# Shaping a minibinder for an HxlR family regulator

The starting design is a helical minibinder of 65 residues, set against an HxlR family transcriptional regulator from Actinomycetes.

Target sequence: MDTALEGASPSWAATYRRDCPSRTVIEVLANKWALYVLGALRRYDRPMRFNELRRLLDGITQKMLTQTLRALERDGLVSRTVYPTVPPRVEYGLTELGVGAGQLTSAIAEWSAENAQKIATARRAFDGRATVEPAPLQ

Starting design: SLFDEFVQDPDLSPEMRARLRRAAEIYVAAGGKNATEAERAEIFNLLKGNDYLYDLFEDYAKRAQ

The predicted pose of the binder on its target:
Amino acid sequence: MDTALEGASPSWAATYRRDCPSRTVIEVLANKWALYVLGALRRYDRPMRFNELRRLLDGITQKMLTQTLRALERDGLVSRTVYPTVPPRVEYGLTELGVGAGQLTSAIAEWSAENAQKIATARRAFDGRATVEPAPLQ
Amino acid sequence: SLFDEFVQDPDLSPEMRARLRRAAEIYVAAGGKNATEAERAEIFNLLKGNDYLYDLFEDYAKRAQ
Repeated sequence: MDTALEGASPSWAATYRRDCPSRTVIEVLANKWALYVLGALRRYDRPMRFNELRRLLDGITQKMLTQTLRALERDGLVSRTVYPTVPPRVEYGLTELGVGAGQLTSAIAEWSAENAQKIATARRAFDGRATVEPAPLQ
Repeated sequence: SLFDEFVQDPDLSPEMRARLRRAAEIYVAAGGKNATEAERAEIFNLLKGNDYLYDLFEDYAKRAQ
């Protein structure tokens, strides 16, 4: 590294190292289903049942939702509460840490909503180019 | 039966369906919320370890009232 790159700070490189604890959390949040679960729990601001979440997350399988909730609970972002009533009831909510992570999902959703048309336009332009371009010579 | 009509989810394995059916049978035989501690424990043991089953059973119990 030359001297000009020292302004980027080794702390940024350390954040993305494979063994950095914050990279582990970033990897969980990079899972779209994790973002959607956190977003749903934050948006509705109440504990939710498994099937409530499943219905909100169109296309998620029972297996994927189970794995996602387990990972979020393991990372301390989601709490799971069992009520030993008849019938029994299980609810998922955000922990204090999970509320903070949920703010990140809100920022992503807001940016996405503001820019969805620009992205769609870019996609159509890209796809139109692929359709009219001649085949490569080789 | 009401149970068969209620539980049409293709994600239920035969084992999960059998556990849910047995829990429903105990619940109905006990008179719902009048289940004894032993009956409640048996229902809980049939459902534990699978949060999807908890939700399906709760929905069934509401409709069976």

The binder's fourth helix supplies most of the interface. Its acidic side chains meet the target's Arg49, Arg80 and Arg89, while its aromatic rings rest against target Phe50 and a target loop containing Val86, Pro87 and Pro88. The second and third helices also reach that loop, and binder Asp9 and Asp11 pair with target Arg54.

All structures and changes in binding here come from computation, not experiment. Each variant is made from the baseline, the best design so far, and compared with it.

## The fourth helix and the proline loop

How does F57Y affect the binder's affinity for the target?

Result: Predicted affinity decreases. Binder Phe57 lies against target Pro87 and Pro88, and with tyrosine the complex cannot be modelled reliably. The added hydroxyl may fit poorly against these nonpolar rings. Phe57 stays.

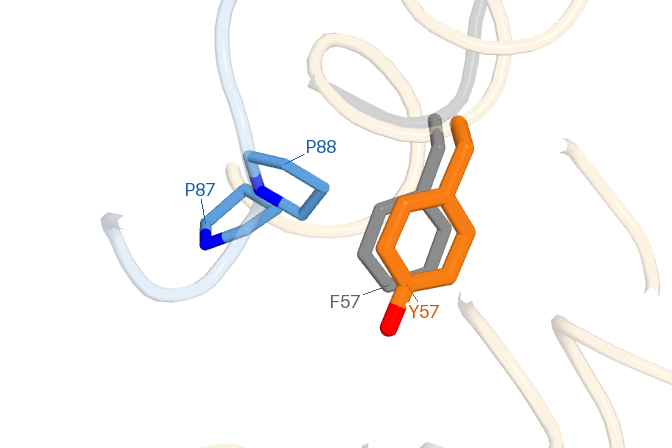
F57Y beside target Pro87 and Pro88, with the old side chain in gray, the new one in orange and target residues in blue. Throughout, dashed lines are the polar contacts of just the one model drawn; the text goes by what most predictions agree on, which may be fewer bonds.

What does E58D do to the strength of the complex?

Result: It is predicted to weaken it. Binder Glu58 forms salt bridges with target Arg49 and Arg89. Aspartate keeps the charge but is one carbon shorter, so reach may matter, though the variant's placement is too uncertain to tell. Glu58 stays.

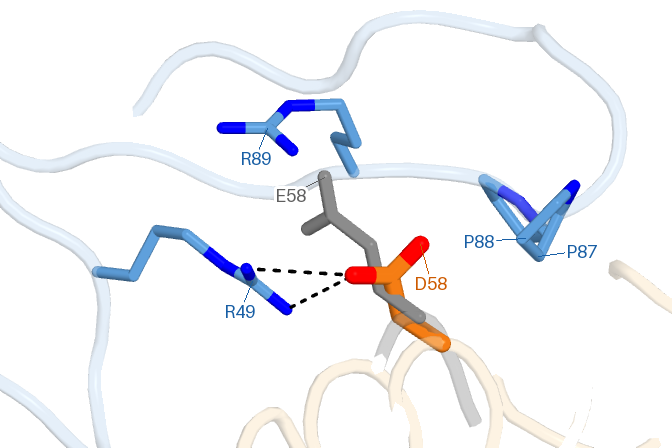
E58D with target Arg49, Pro87, Pro88 and Arg89.

Is Y54F positive, negative or null for affinity?

Result: Most likely positive, by prediction. Both rings sit against target Pro88 and Val90, and binder Phe44 now also meets target Val82 and Pro88. This nonpolar patch probably prefers a ring without a hydroxyl. Y54F joins the baseline.

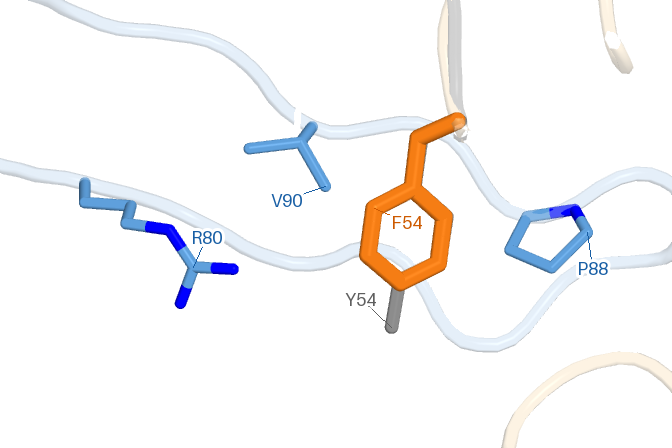
Y54F with target Arg80, Pro88 and Val90.

Would I43V/L47E tighten or loosen the grip on the target?

Result: Loosen it considerably, in the model. On the binder's third helix, Leu47 rests on target Pro88 and Ile43 grazes it, but neither replacement keeps a stable contact. Putting a charge beside proline is a plausible cost, although the two edits cannot be separated. Both are dropped.

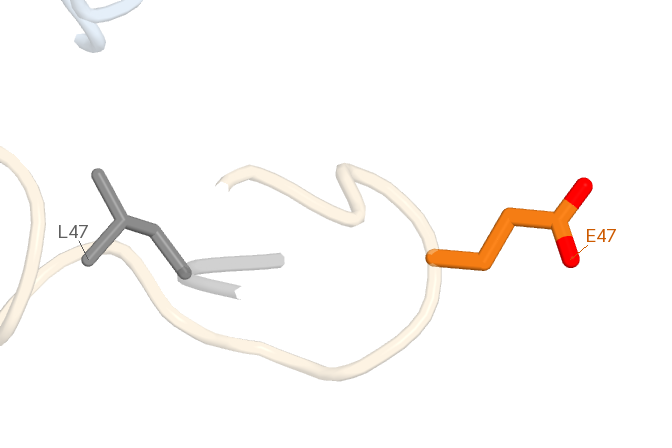
L47E, with the old binder superimposed on the new pose.

## Along the fourth helix

Does D55I tend to improve or spoil binding?

Result: It is expected to spoil it badly. Binder Asp55 pairs with target Arg49 and hydrogen bonds to the backbone of target Phe50 and Asn51. An isoleucine side chain can do neither, which may be why no dependable binding arrangement emerges. Asp55 stays.

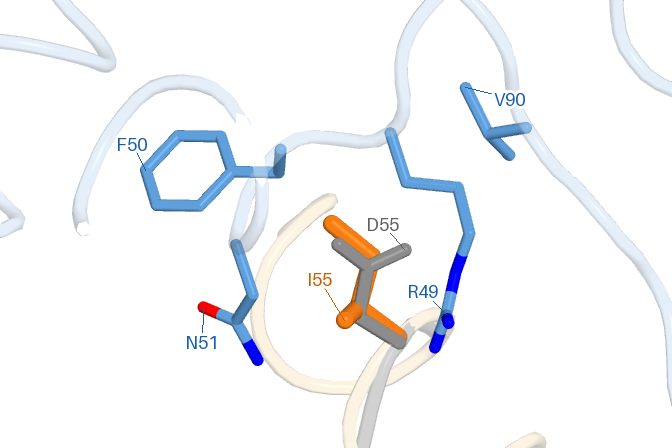
D55I overlaid on the earlier design's pose, with target Arg49, Phe50, Asn51 and Val90.

What effect does L56I have on affinity?

Result: No discernible effect is predicted. Either side chain only brushes target Asn51, so the interface seems to ask little of this binder position. The baseline keeps Leu56.

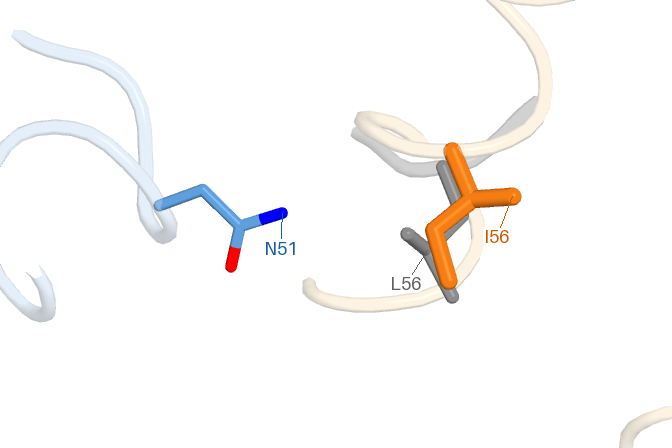
L56I beside target Asn51.

What does A61P do to the strength of the complex?

Result: It greatly weakens the modelled complex. Proline touches target Pro87 as alanine does, but binder Phe44 loses target Pro88 and binder Asp51 loses target Val90. Proline lacks the backbone hydrogen that helices rely on, so it may distort the fourth helix. Ala61 stays.

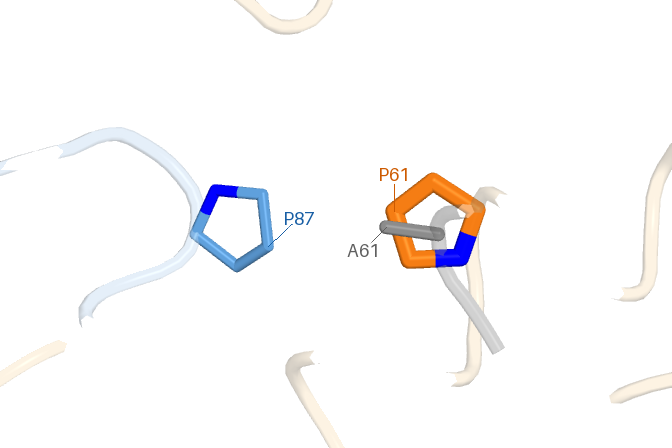
A61P beside target Pro87.

## Around the target's Val86 and Arg49

Does R40K rate as positive, negative or null for affinity?

Result: Null, most likely, as computed. Binder Arg40 leans on target Val86, and lysine does the same, presumably through the hydrocarbon stretch both side chains share. The edit is not kept.

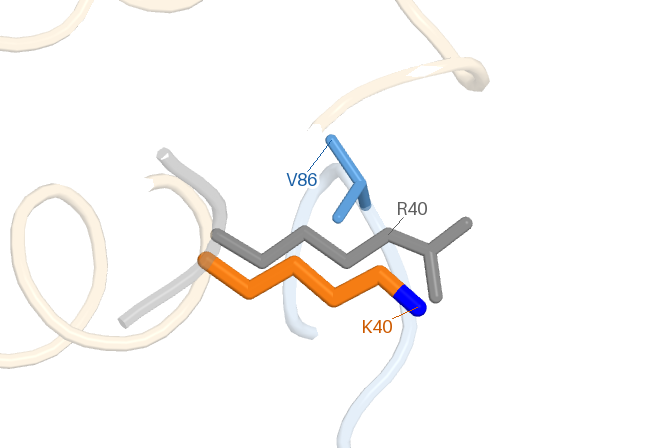
R40K beside target Val86.

Would E58Y tighten or loosen the grip?

Result: Probably neither, according to the prediction. Tyrosine gives up the salt bridges to target Arg49 and Arg89 but lies against both residues and target Pro87. Its broad ring may compensate for the missing charge. The baseline keeps Glu58.

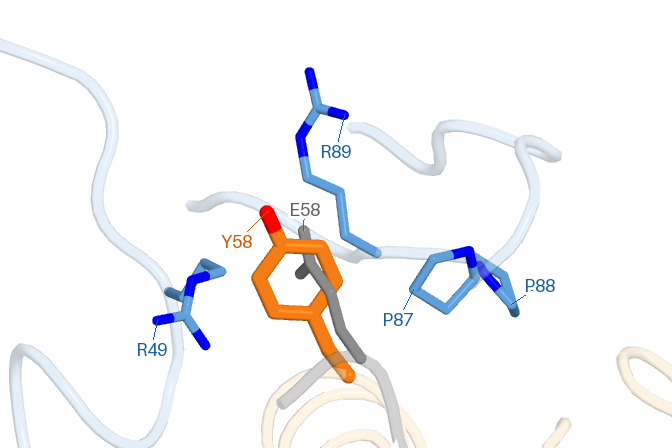
E58Y with target Arg49, Pro87, Pro88 and Arg89.

Is K33R/D59N likely to improve or spoil binding?

Result: It tends to spoil predicted binding. Binder loop position 33 only skims target Val86 either way, while at binder position 59 a salt bridge to target Arg49 becomes a hydrogen bond. The lost charge is the likelier cause, but no variant isolates it. Neither edit is kept.

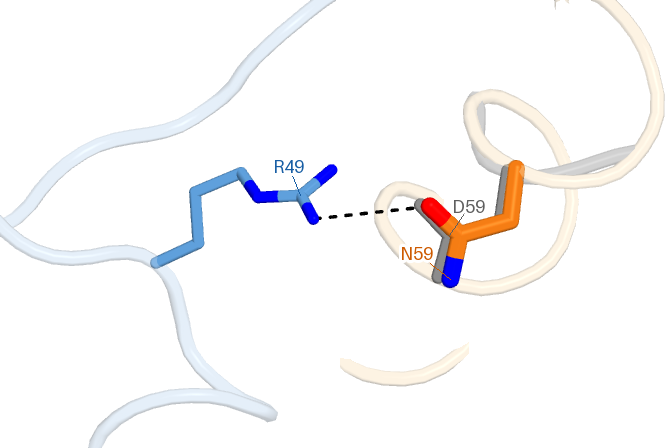
D59N beside target Arg49.

How does R40F/F44Y affect affinity?

Result: Computed affinity decreases. Binder Phe40 spreads beyond target Val86 to Pro84, Thr85 and Pro88, yet binder Tyr44 hardly reaches target Val82 and Pro88, where phenylalanine sits snugly. The loss may outweigh the gain, though either edit could be responsible. Both are discarded.

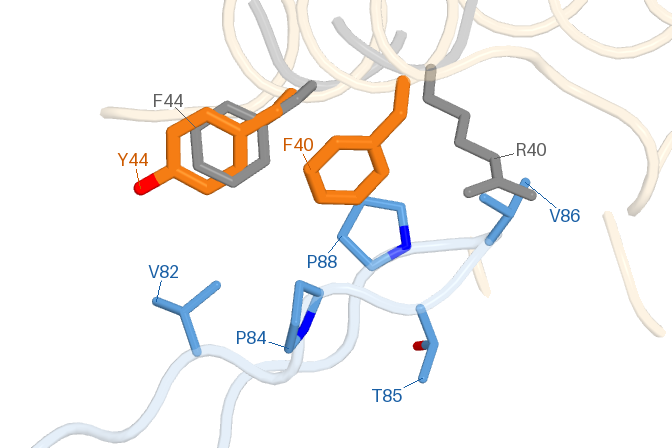
R40F/F44Y with target Val82, Pro84, Thr85, Val86 and Pro88.

## The patch around the target's Phe50 and Gln62

What does Y52N do to the strength of the complex?

Result: It strengthens it, in the prediction. Near the start of the binder's fourth helix, asparagine preserves tyrosine's contacts with target Phe50 and Gln62 and its hydrogen bond to target Arg54, and adds one to target Asn51. A smaller side chain may fit better here, even though binder Asp55 loses its salt bridge to target Arg49. Y52N joins the baseline.

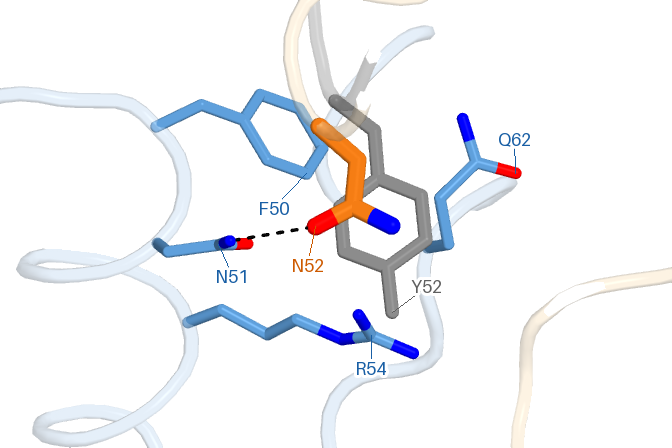
Y52N with target Phe50, Asn51, Arg54 and Gln62.

Is N50S/D55Q positive, negative or null for affinity?

Result: Most likely strongly negative, as modelled. In the baseline, binder Asn50 lightly touches target Gln62 and binder Asp55 bonds to the target backbone. The variant cannot be placed with confidence. Together with D55I, this suggests a need for aspartate's short, charged side chain, although N50S may contribute. Both edits are dropped.

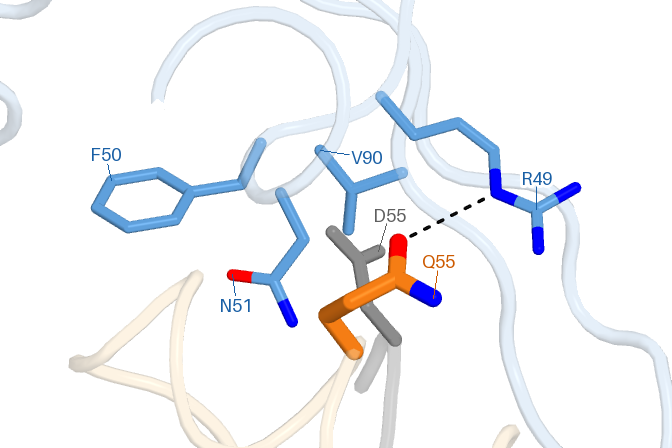
D55Q with target Arg49, Phe50, Asn51 and Val90.

Would N52L/A64L tighten or loosen the grip?

Result: It is predicted to tighten it. Binder Leu52 stays against target Phe50 and Gln62 without asparagine's hydrogen bonds, so those appear dispensable. Binder position 64 has no lasting target contact before or after. Leucine may suit the patch at 52 or favor the helix, but the credit belongs to the pair, and both edits enter the baseline.

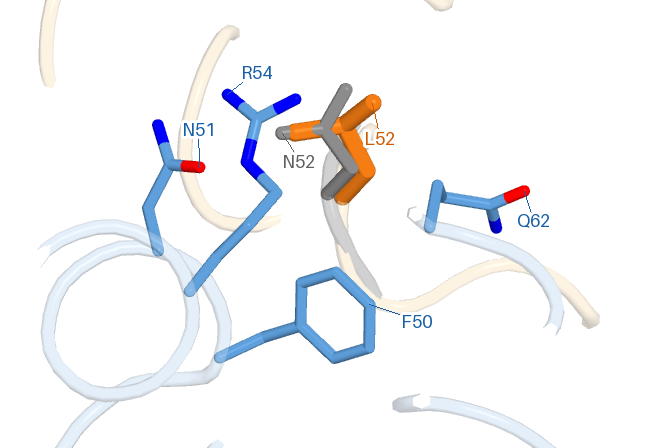
N52L with target Phe50, Asn51, Arg54 and Gln62.

## The target's arginines and the interface rim

Does E58M tend to improve or spoil binding?

Result: It tends to spoil it, by computation. Methionine touches target Arg49, Pro87 and Arg89 but cannot form glutamate's salt bridges. Binder Asp55 also trades a backbone hydrogen bond with target Arg49 for a salt bridge. Unlike tyrosine's ring, a slim neutral chain may offer too little in place of the charge. Glu58 stays.

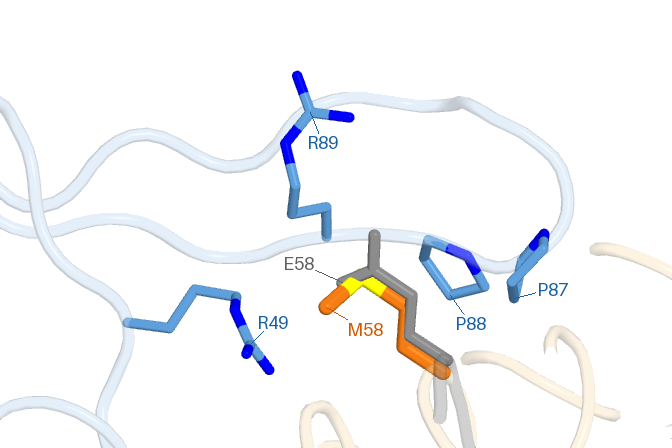
E58M with target Arg49, Pro87, Pro88 and Arg89.

What effect does A35L have on affinity?

Result: Predicted affinity shows no discernible change. In a binder loop, leucine just reaches target Val86, where alanine makes no regular contact, while binder Phe44 slips off target Pro88. The baseline keeps Ala35.

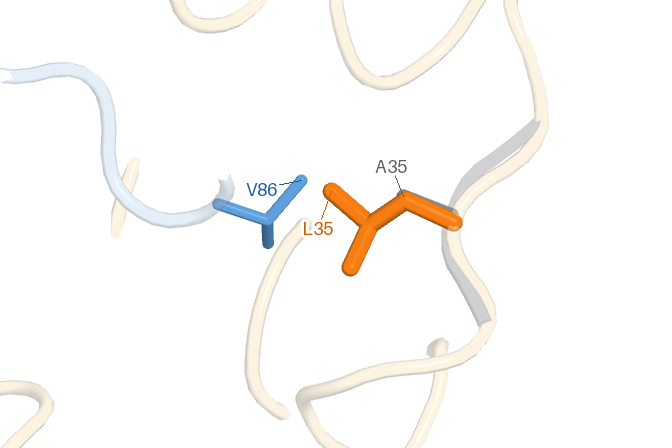
A35L beside target Val86.

What does I43E/D51A do to the strength of the complex?

Result: It is expected to weaken it sharply. Binder Ala51 still touches target Phe50 and Tyr92, but lacks aspartate's salt bridge to target Arg80 and hydrogen bond to Tyr92. Binder positions 43 and 47 lose target Pro88, binder Tyr27 loses target Val86, and binder Asn50 no longer bonds to target Gln62. Removing the aspartate is a plausible cause, though I43E may share the blame. Neither edit is kept.

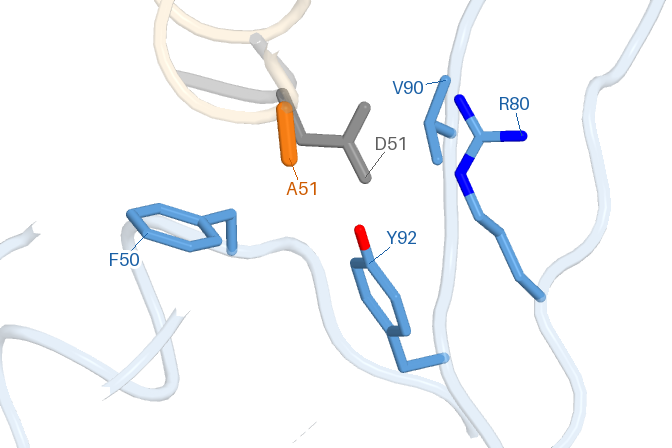
D51A with target Phe50, Arg80, Val90 and Tyr92.

Does V28E rate as positive, negative or null for affinity?

Result: Most likely null, in the model. Neither residue at this site on the binder's second helix holds a contact with the target, which may explain why a new charge is tolerated. Val28 stays.

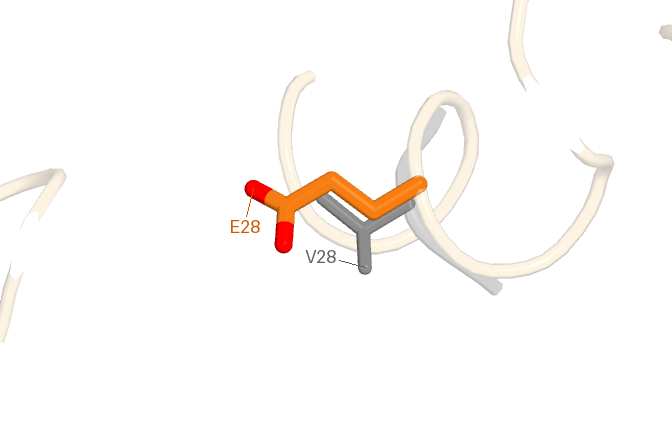
V28E on the binder.

Would R40K tighten or loosen the grip of the current baseline?

Result: Likely neither, by prediction. As on the earlier baseline, lysine takes over arginine's contact with target Val86. Arg40 stays.

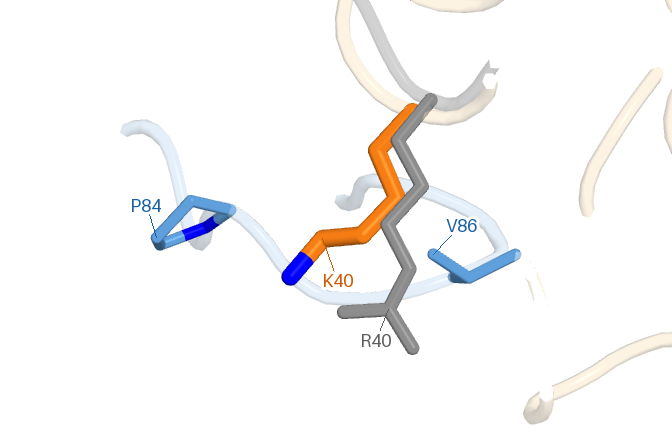
R40K with target Pro84 and Val86.

## What this target wants from a binder

The best design carries Y52L/Y54F/A64L relative to the start. Its predicted binding is far better, and its interface is modelled with confidence.

Final design: SLFDEFVQDPDLSPEMRARLRRAAEIYVAAGGKNATEAERAEIFNLLKGNDLLFDLFEDYAKRLQ

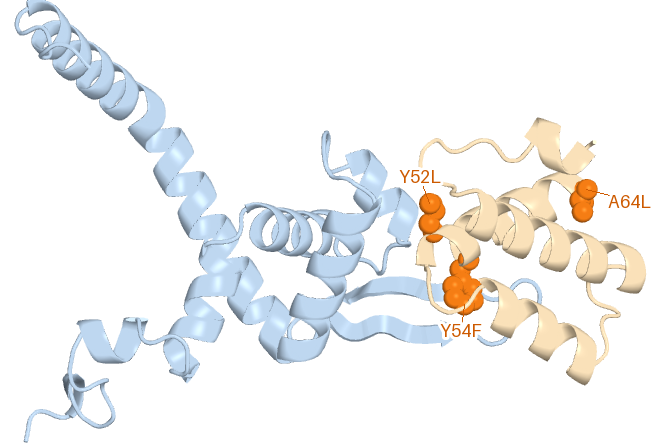
The whole final complex, with the target in pale blue, the binder in pale orange and side chains that differ from the start as orange spheres.

The predictions favor an acidic fourth helix facing the target's arginines. Binder Asp55 holds the backbone of target Phe50 and Asn51, binder Asp51 engages target Arg80 and Tyr92, and binder Asp59 pairs with target Arg49, though the evidence for the last two comes from paired edits. Binder Glu58 spans target Arg49 and Arg89. Tyrosine does about as well there, while aspartate and methionine fall short.

They also favor nonpolar side chains around the target's proline loop: binder Phe44, Leu47, Phe54, Phe57 and Ala61. Phenylalanine beats tyrosine at both 54 and 57. At binder position 52, something smaller than tyrosine is preferred, with leucine doing best in the company of A64L. Binder position 40 accepts arginine or lysine, and positions 28, 35 and 56 tolerate the edits tried.

For predicted affinity, the changes most worth avoiding are replacing binder Asp55, putting proline at 61, and the paired edits that alter Ile43 while removing Leu47 or Asp51.